# Tuning a nanobody against a dioxygenase ferredoxin subunit

The target is the bifunctional 3-phenylpropionate/cinnamic acid dioxygenase ferredoxin subunit from a Gammaproteobacteria bacterium.

Target sequence: MNLKFHPVADKSELSNNDQLHVSLDEEEILICRENEDYYAISYYCSHATLALEGGYIYNSKIICPYHGAEFCLKTGQALTAPANEEIKKYPLSIEGTTISIGVEQV

Starting nanobody, numbered sequentially like the target: EVQLVESGGGLVQPGGSLRLSCAASGRTDDVPNMGWYRQAPGKGRELVAGINVRGGGTGYADSVKGRFTISRDNAKNTLYLQMNSLRPEDTAVYYCAFSGLVRRPGYSRSERYWGQGTLVTVSS

All structures and changes in binding here are computed, not measured.

## 1. Asn33→Met/Tyr107→Trp

Problem: What effect does Asn33→Met/Tyr107→Trp have on the binder's predicted affinity?

Solution: None that is discernible, so the starting design remains the baseline. In CDR1, Met33 trades a hydrogen bond to target Tyr43 for packing against Tyr43, Leu50 and Ala51. In CDR3, Trp107 covers target Val8 and Leu24, as tyrosine did, and adds Val22. Binder Ser99 loses its hydrogen bond to target Glu53, so gains and losses may cancel.

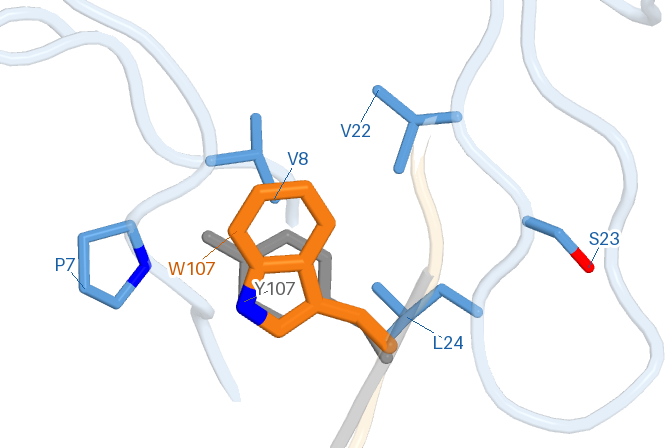
Tyr107→Trp beside target Val8, Val22 and Leu24, with the old side chain gray, the new one orange and target residues blue. Here and below, any dashes link polar atoms that lie close in one sampled model; the discussion ignores those that don't recur across predictions.

## 2. Gly55→Leu/Arg104→Tyr

Problem: Could you say whether Gly55→Leu/Arg104→Tyr is predicted to favor binding?

Solution: Yes, and this variant becomes the baseline. Leu55 in CDR2 only grazes target Thr49, where glycine had no steady contact, and CDR3 position 104 makes no lasting contact before or after. These contacts do not explain the gain.

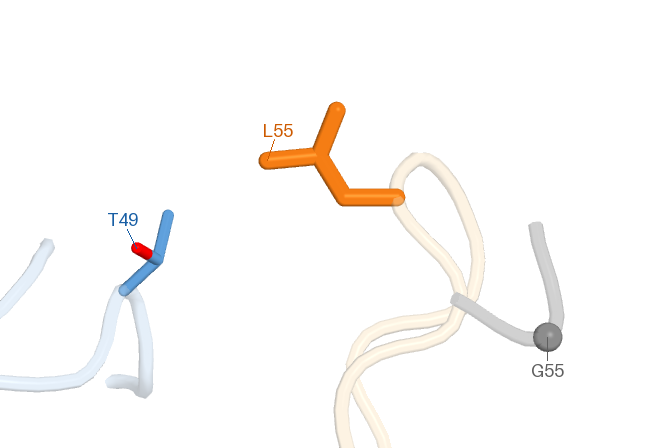
Gly55→Leu near target Thr49, with the old binder laid onto the new pose.

## 3. Asn33→Arg/Ser110→His

Problem: Going by predicted binding, would you regret ordering Asn33→Arg/Ser110→His?

Solution: Probably, as predicted binding gets worse. Arg33 keeps the contacts with target Tyr43 and adds a hydrogen bond to His21. In CDR3, His110 retains serine's backbone pairing with target His21 and reaches Val22 and Ser23, but drops the side-chain bond to His21. Next door, binder Arg109 loses hold of target Val8 and Val22, suggesting that the added bulk displaces the loop.

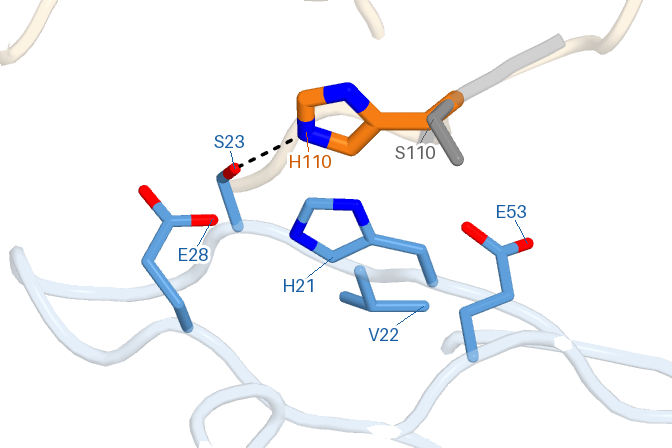
Ser110→His beside target His21, Val22 and Ser23.

## 4. Asn52→Asp/Ser99→Arg

Problem: How does Asn52→Asp/Ser99→Arg alter modelled recognition of the target?

Solution: It is about unchanged, and neither swap is kept. Asp52 in CDR2 gives up a hydrogen bond to the backbone of target Thr49. Arg99 in CDR3 forms a salt bridge with target Glu53, which serine only brushed, but binder Arg112 loses its own bridge there. One arginine seems simply to replace another.

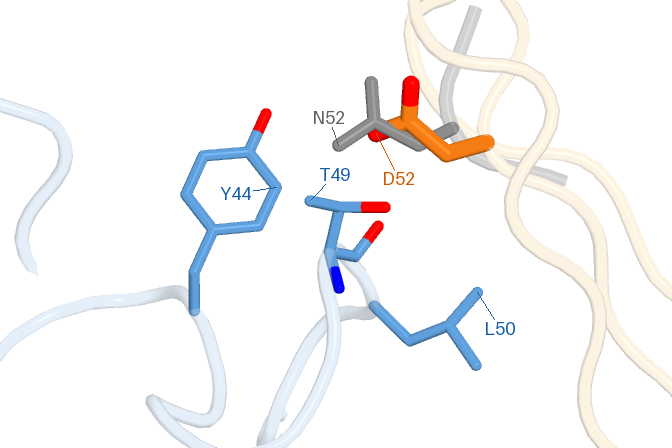
Asn52→Asp near target Tyr44, Thr49 and Leu50.

## 5. Asp29→Ser/Pro32→Phe

Problem: Compared with the baseline, does Asp29→Ser/Pro32→Phe improve predicted binding?

Solution: No, the two are on a par, and the baseline stands. In CDR1, position 29 has no steady target contact either way. Phe32 rests against target His21 and Tyr43, whereas proline only skimmed His21. Binder Asn33 stops packing against Tyr43 and Arg109 against Val22, perhaps offsetting the new ring contacts.

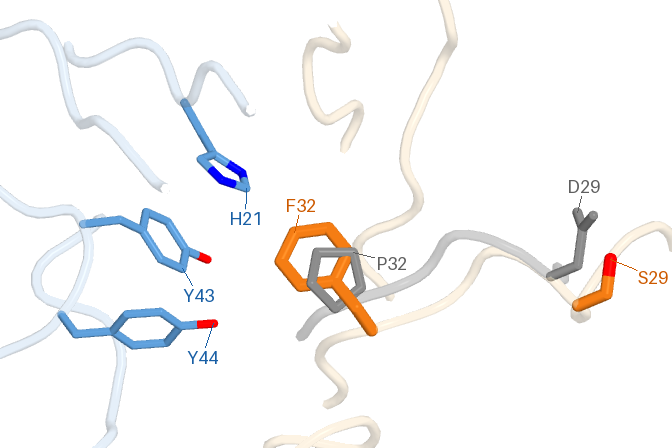
Asp29→Ser/Pro32→Phe with target His21, Tyr43 and Tyr44.

## 6. Ser108→Asp/Arg112→Asp

Problem: Does Ser108→Asp/Arg112→Asp compromise predicted binding?

Solution: Yes, severely, and no reliable pose emerges. In the baseline's CDR3, Ser108 pairs backbones with target Ser23, and Arg112 forms a salt bridge with Glu53. Aspartate cannot make that bridge, and added negative charge plausibly repels this acidic target.

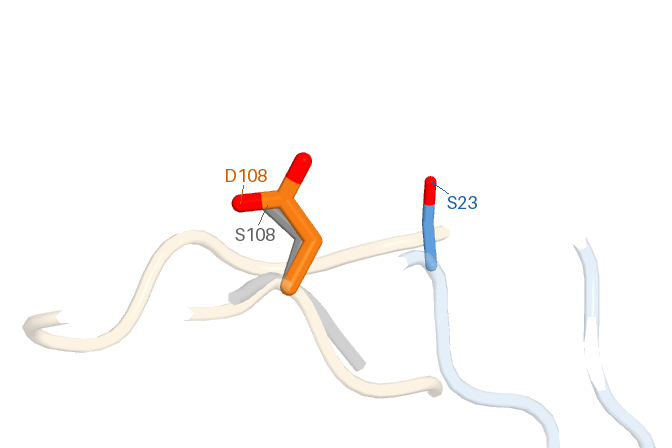
Ser108→Asp beside target Ser23.

## 7. Gly106→Ser/Tyr107→Ile

Problem: Evaluate the effect of Gly106→Ser/Tyr107→Ile on computed affinity.

Solution: It falls sharply, leaving the binder's placement uncertain. Baseline Gly106 lies lightly against target Leu24, while Tyr107 covers Val8, Val22 and Leu24 and hydrogen-bonds to the Val8 backbone. Isoleucine may be too short to span this hydrophobic patch, or the loop may need glycine's flexibility.

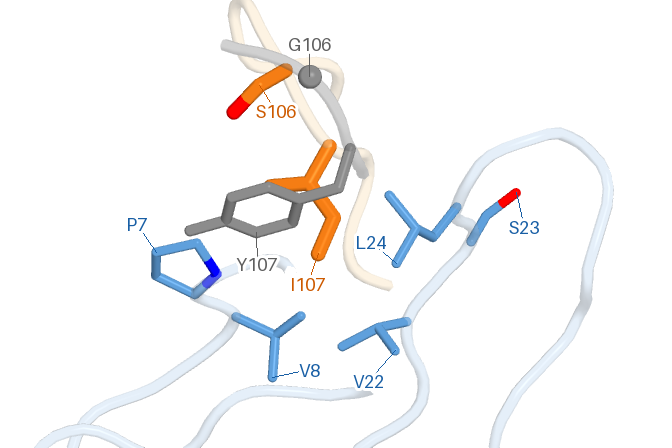
Gly106→Ser/Tyr107→Ile near target Val8, Val22 and Leu24.

## 8. Arg109→Lys/Ser110→His

Problem: Is Arg109→Lys/Ser110→His expected to be a favorable change for binding?

Solution: No, it is predicted to be unfavorable, with no dependable pose. Baseline Arg109 forms a salt bridge with target Glu13, bonds to the Val8 backbone and lies against Leu20 and Val22. Lysine keeps the charge but lacks the branched head that can serve both polar partners. His110, which replaces the serine bonded to target His21, also featured in variant 3's decline and may share the blame.

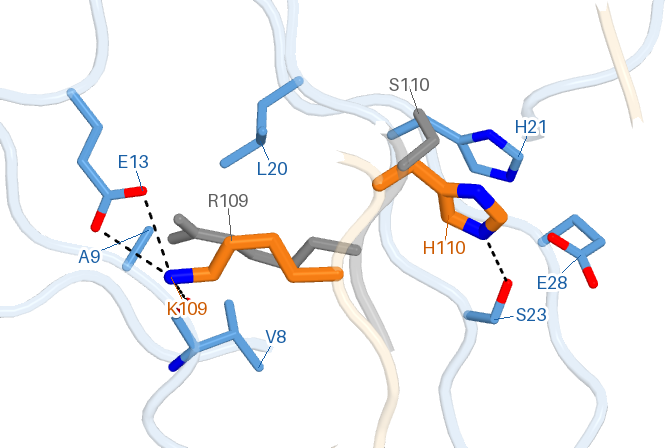
Arg109→Lys/Ser110→His near target Val8, Glu13, Leu20 and His21.

## 9. Leu55→Ile/Ser99→His

Problem: Would predicted binding give you cause to regret Leu55→Ile/Ser99→His?

Solution: Probably, since it weakens and the pose becomes uncertain. Baseline Leu55 only grazes target Thr49, as Ser99 does Glu53. Such light contacts leave the decline unexplained.

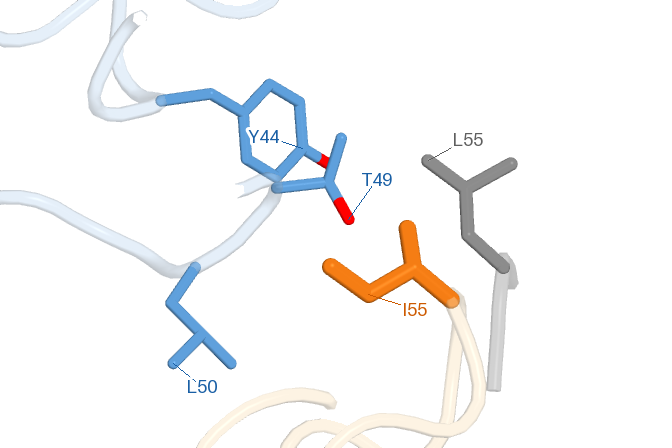
Leu55→Ile near target Tyr44, Thr49 and Leu50.

## 10. Pro32→His/Gly57→Ser

Problem: What does Pro32→His/Gly57→Ser do to predicted recognition of the target?

Solution: It improves, making this variant the baseline. His32 packs against target His21 and Tyr43, as phenylalanine did, and also hydrogen-bonds to His21. In CDR2, Ser57 bonds to target Thr49, where glycine merely brushed Leu50. Either new bond may help, apparently outweighing the loss of binder Asn33's contacts with target Tyr43 and binder Arg54's salt bridge with target Glu28.

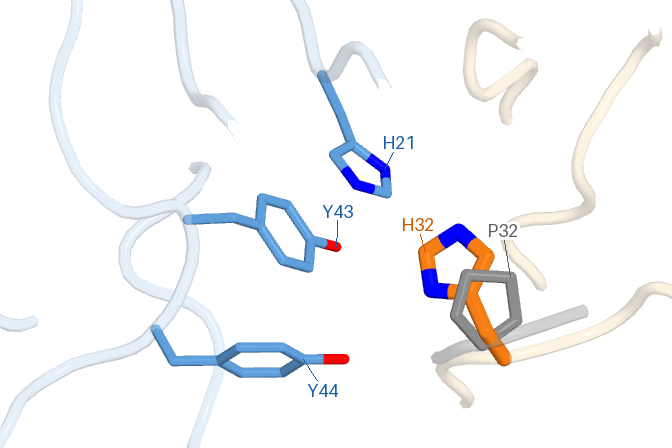
Pro32→His beside target His21, Tyr43 and Tyr44.

## 11. His32→Gln/Ser99→Arg

Problem: Is His32→Gln/Ser99→Arg predicted to bind better than the baseline?

Solution: No, predicted binding declines steeply, and no convincing pose is found. Glutamine can hydrogen-bond but has no ring to lay against target His21 and Tyr43. Arg99, near target Glu53, was tolerated in variant 4, which casts suspicion on Gln32, although the surrounding sequence now differs.

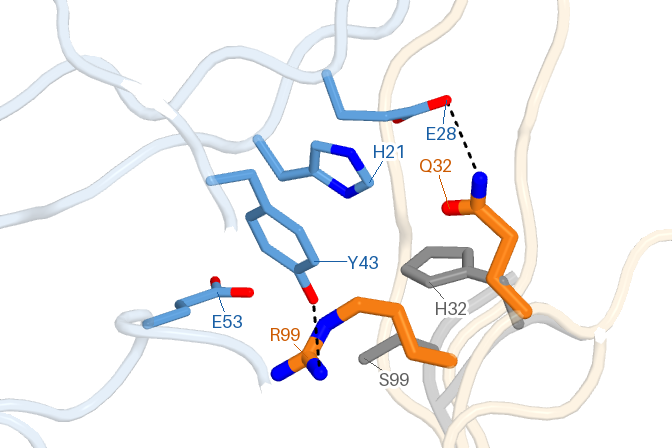
His32→Gln/Ser99→Arg with target His21, Tyr43 and Glu53.

## 12. Ser99→His/Tyr107→Ile

Problem: Tell me whether Ser99→His/Tyr107→Ile compromises modelled binding.

Solution: It does, badly, and the binder has no settled placement. Removing the ring that covers target Val8, Val22 and Leu24 again accompanies a large drop. However, His99, replacing a serine that skims target Glu53, also appeared in weaker variant 9, so both swaps are suspect.

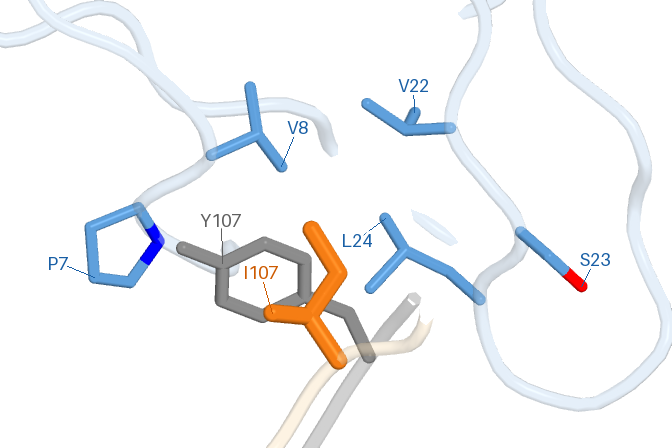
Tyr107→Ile near target Val8, Val22 and Leu24.

## 13. Tyr107→Phe/Ser110→Gly

Problem: What is the effect of Tyr107→Phe/Ser110→Gly on predicted affinity?

Solution: There is no clear effect, and the baseline stays. Phe107 still covers target Val8 and Leu24, but loses Val22 and the hydrogen bond to Val8. Gly110 keeps only the backbone pairing with target His21, while binder Leu101 now packs against His21 and Asn33 bonds to Tyr43. Both hydroxyls seem dispensable when the ring and backbone pairing remain.

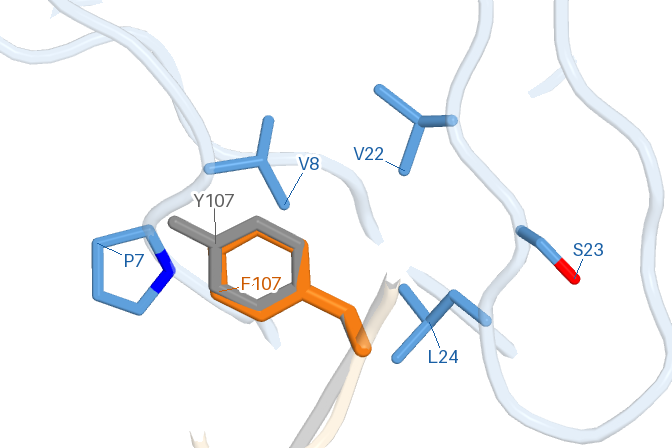
Tyr107→Phe beside target Val8, Val22 and Leu24.

## 14. Asn52→Asp/Gly100→Arg

Problem: Could you say whether Asn52→Asp/Gly100→Arg favors computed binding?

Solution: Yes, it does, and both swaps enter the baseline. Asp52 exchanges the bond to target Thr49's backbone for hydrogen bonding and packing with Tyr44. Binder Arg54 regains target Glu28, Leu55 settles against Tyr44, and framework Asp62 pairs backbones with Tyr66, though His32 eases off Tyr43.

CDR3 position 100 has no steady contact either way, but arginine's charge may suit the acidic target. Asp52 brought no gain in variant 4, so any benefit from it probably depends on context.

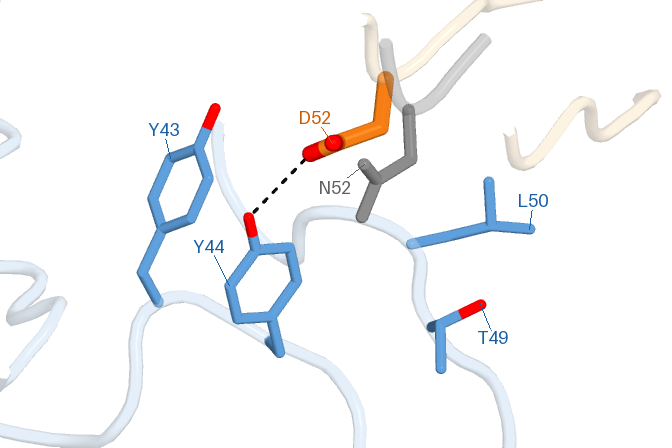
Asn52→Asp among target Tyr43, Tyr44, Thr49 and Leu50.

## 15. Asp52→Leu/Arg109→Phe

Problem: Is Asp52→Leu/Arg109→Phe an order you would regret, judging by predicted binding?

Solution: Very probably, as predicted binding gets much worse. Leu52 packs against target Tyr44 and Leu50 but cannot hydrogen-bond to Tyr44. Phe109 retains target Leu20 while losing the Glu13 salt bridge and the Val8 backbone bond. Hydrophobic contact appears a poor substitute for these polar links.

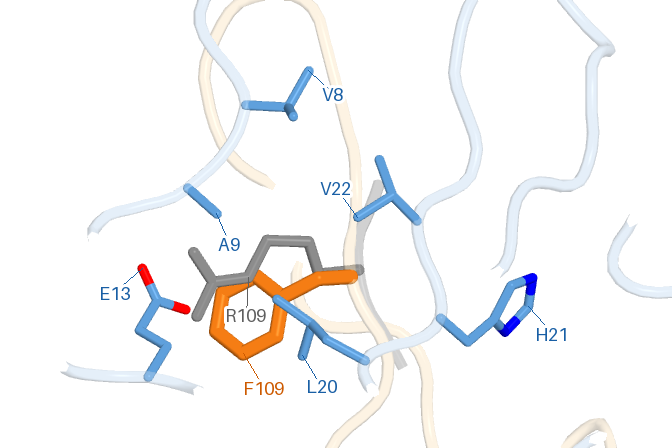
Arg109→Phe near target Val8, Glu13 and Leu20.

## 16. Val31→Ile/Asn33→His

Problem: How does Val31→Ile/Asn33→His change modelled recognition?

Solution: It stays about the same, and the swaps are not carried forward. CDR1 position 31 makes no lasting contact with either side chain. His33 hydrogen-bonds to target Tyr66, where asparagine only skimmed Tyr43 and Ala51. A new bond need not bring a net gain, perhaps because it replaces bonds to water.

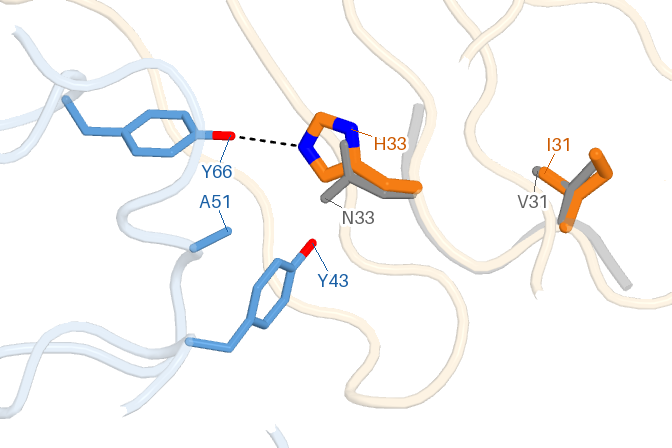
Val31→Ile/Asn33→His with target Tyr43, Ala51 and Tyr66.

## 17. His32→Arg/Ser108→Pro

Problem: Against the baseline, does His32→Arg/Ser108→Pro improve predicted binding?

Solution: No, it declines greatly. Arg32 leaves histidine's now light contacts with target His21 and Tyr43 for a salt bridge with Glu28, which binder Arg54 loses. Pro108 keeps a backbone bond with target Ser23, but its rigidity may distort the loop. Binder Tyr107 picks up target His6, while Asp62 loses Tyr66, hinting at a shifted fit.

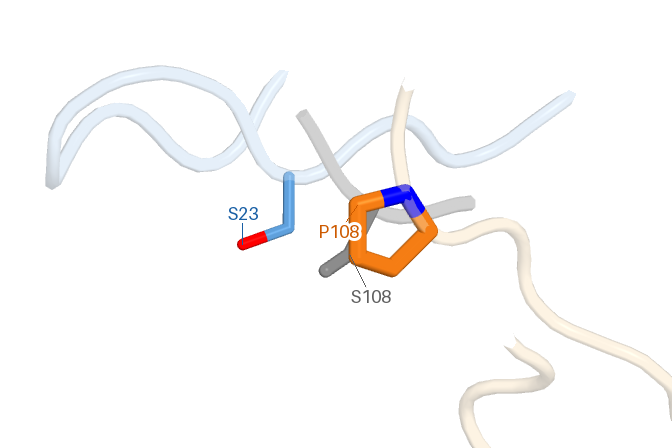
Ser108→Pro beside target Ser23.

## What this target wants

The best design is variant 14, carrying Pro32→His/Asn52→Asp/Gly55→Leu/Gly57→Ser/Gly100→Arg/Arg104→Tyr. It is predicted to bind far better than the start, with moderate confidence in the interface.

Final sequence: EVQLVESGGGLVQPGGSLRLSCAASGRTDDVHNMGWYRQAPGKGRELVAGIDVRLGSTGYADSVKGRFTISRDNAKNTLYLQMNSLRPEDTAVYYCAFSRLVRYPGYSRSERYWGQGTLVTVSS

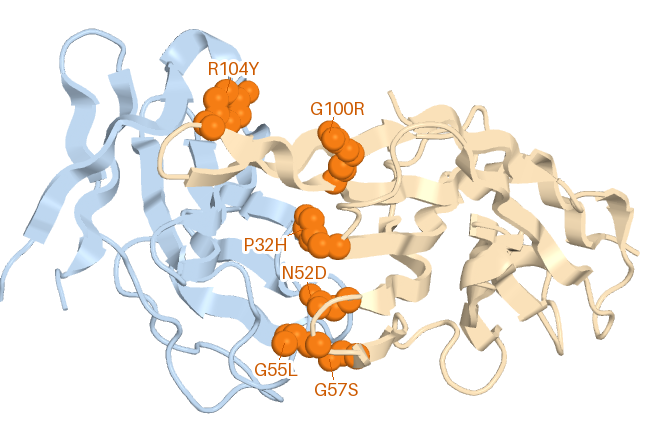
The final complex, with the target pale blue, the binder pale orange and side chains that differ from the start as orange spheres.

The predictions favor a CDR3 whose positions 108 and 110 pair backbones with target Ser23 and His21, with serine at 108 and a small residue at 110. Position 107 suits an aromatic ring over the target's Val8 and Leu24. Arginine is favored at 109, linking target Glu13 and the Val8 backbone, and at 112, facing Glu53.

In CDR2, the favored set is Asp52 bonding to target Tyr44, Arg54 bridging to Glu28, Leu55 against Tyr44 and Thr49, and Ser57 bonding to Thr49. Framework Leu47 and Asp62 hold the target's Pro65–Tyr66 loop. Histidine is the preferred choice at binder position 32, although its final contacts are light.

Swaps always came in pairs, so individual blame is uncertain. Still, the predictions advise against Ile107, His110, His99, aspartate or proline at 108, glutamine or arginine at 32, and replacing Arg109 or Arg112.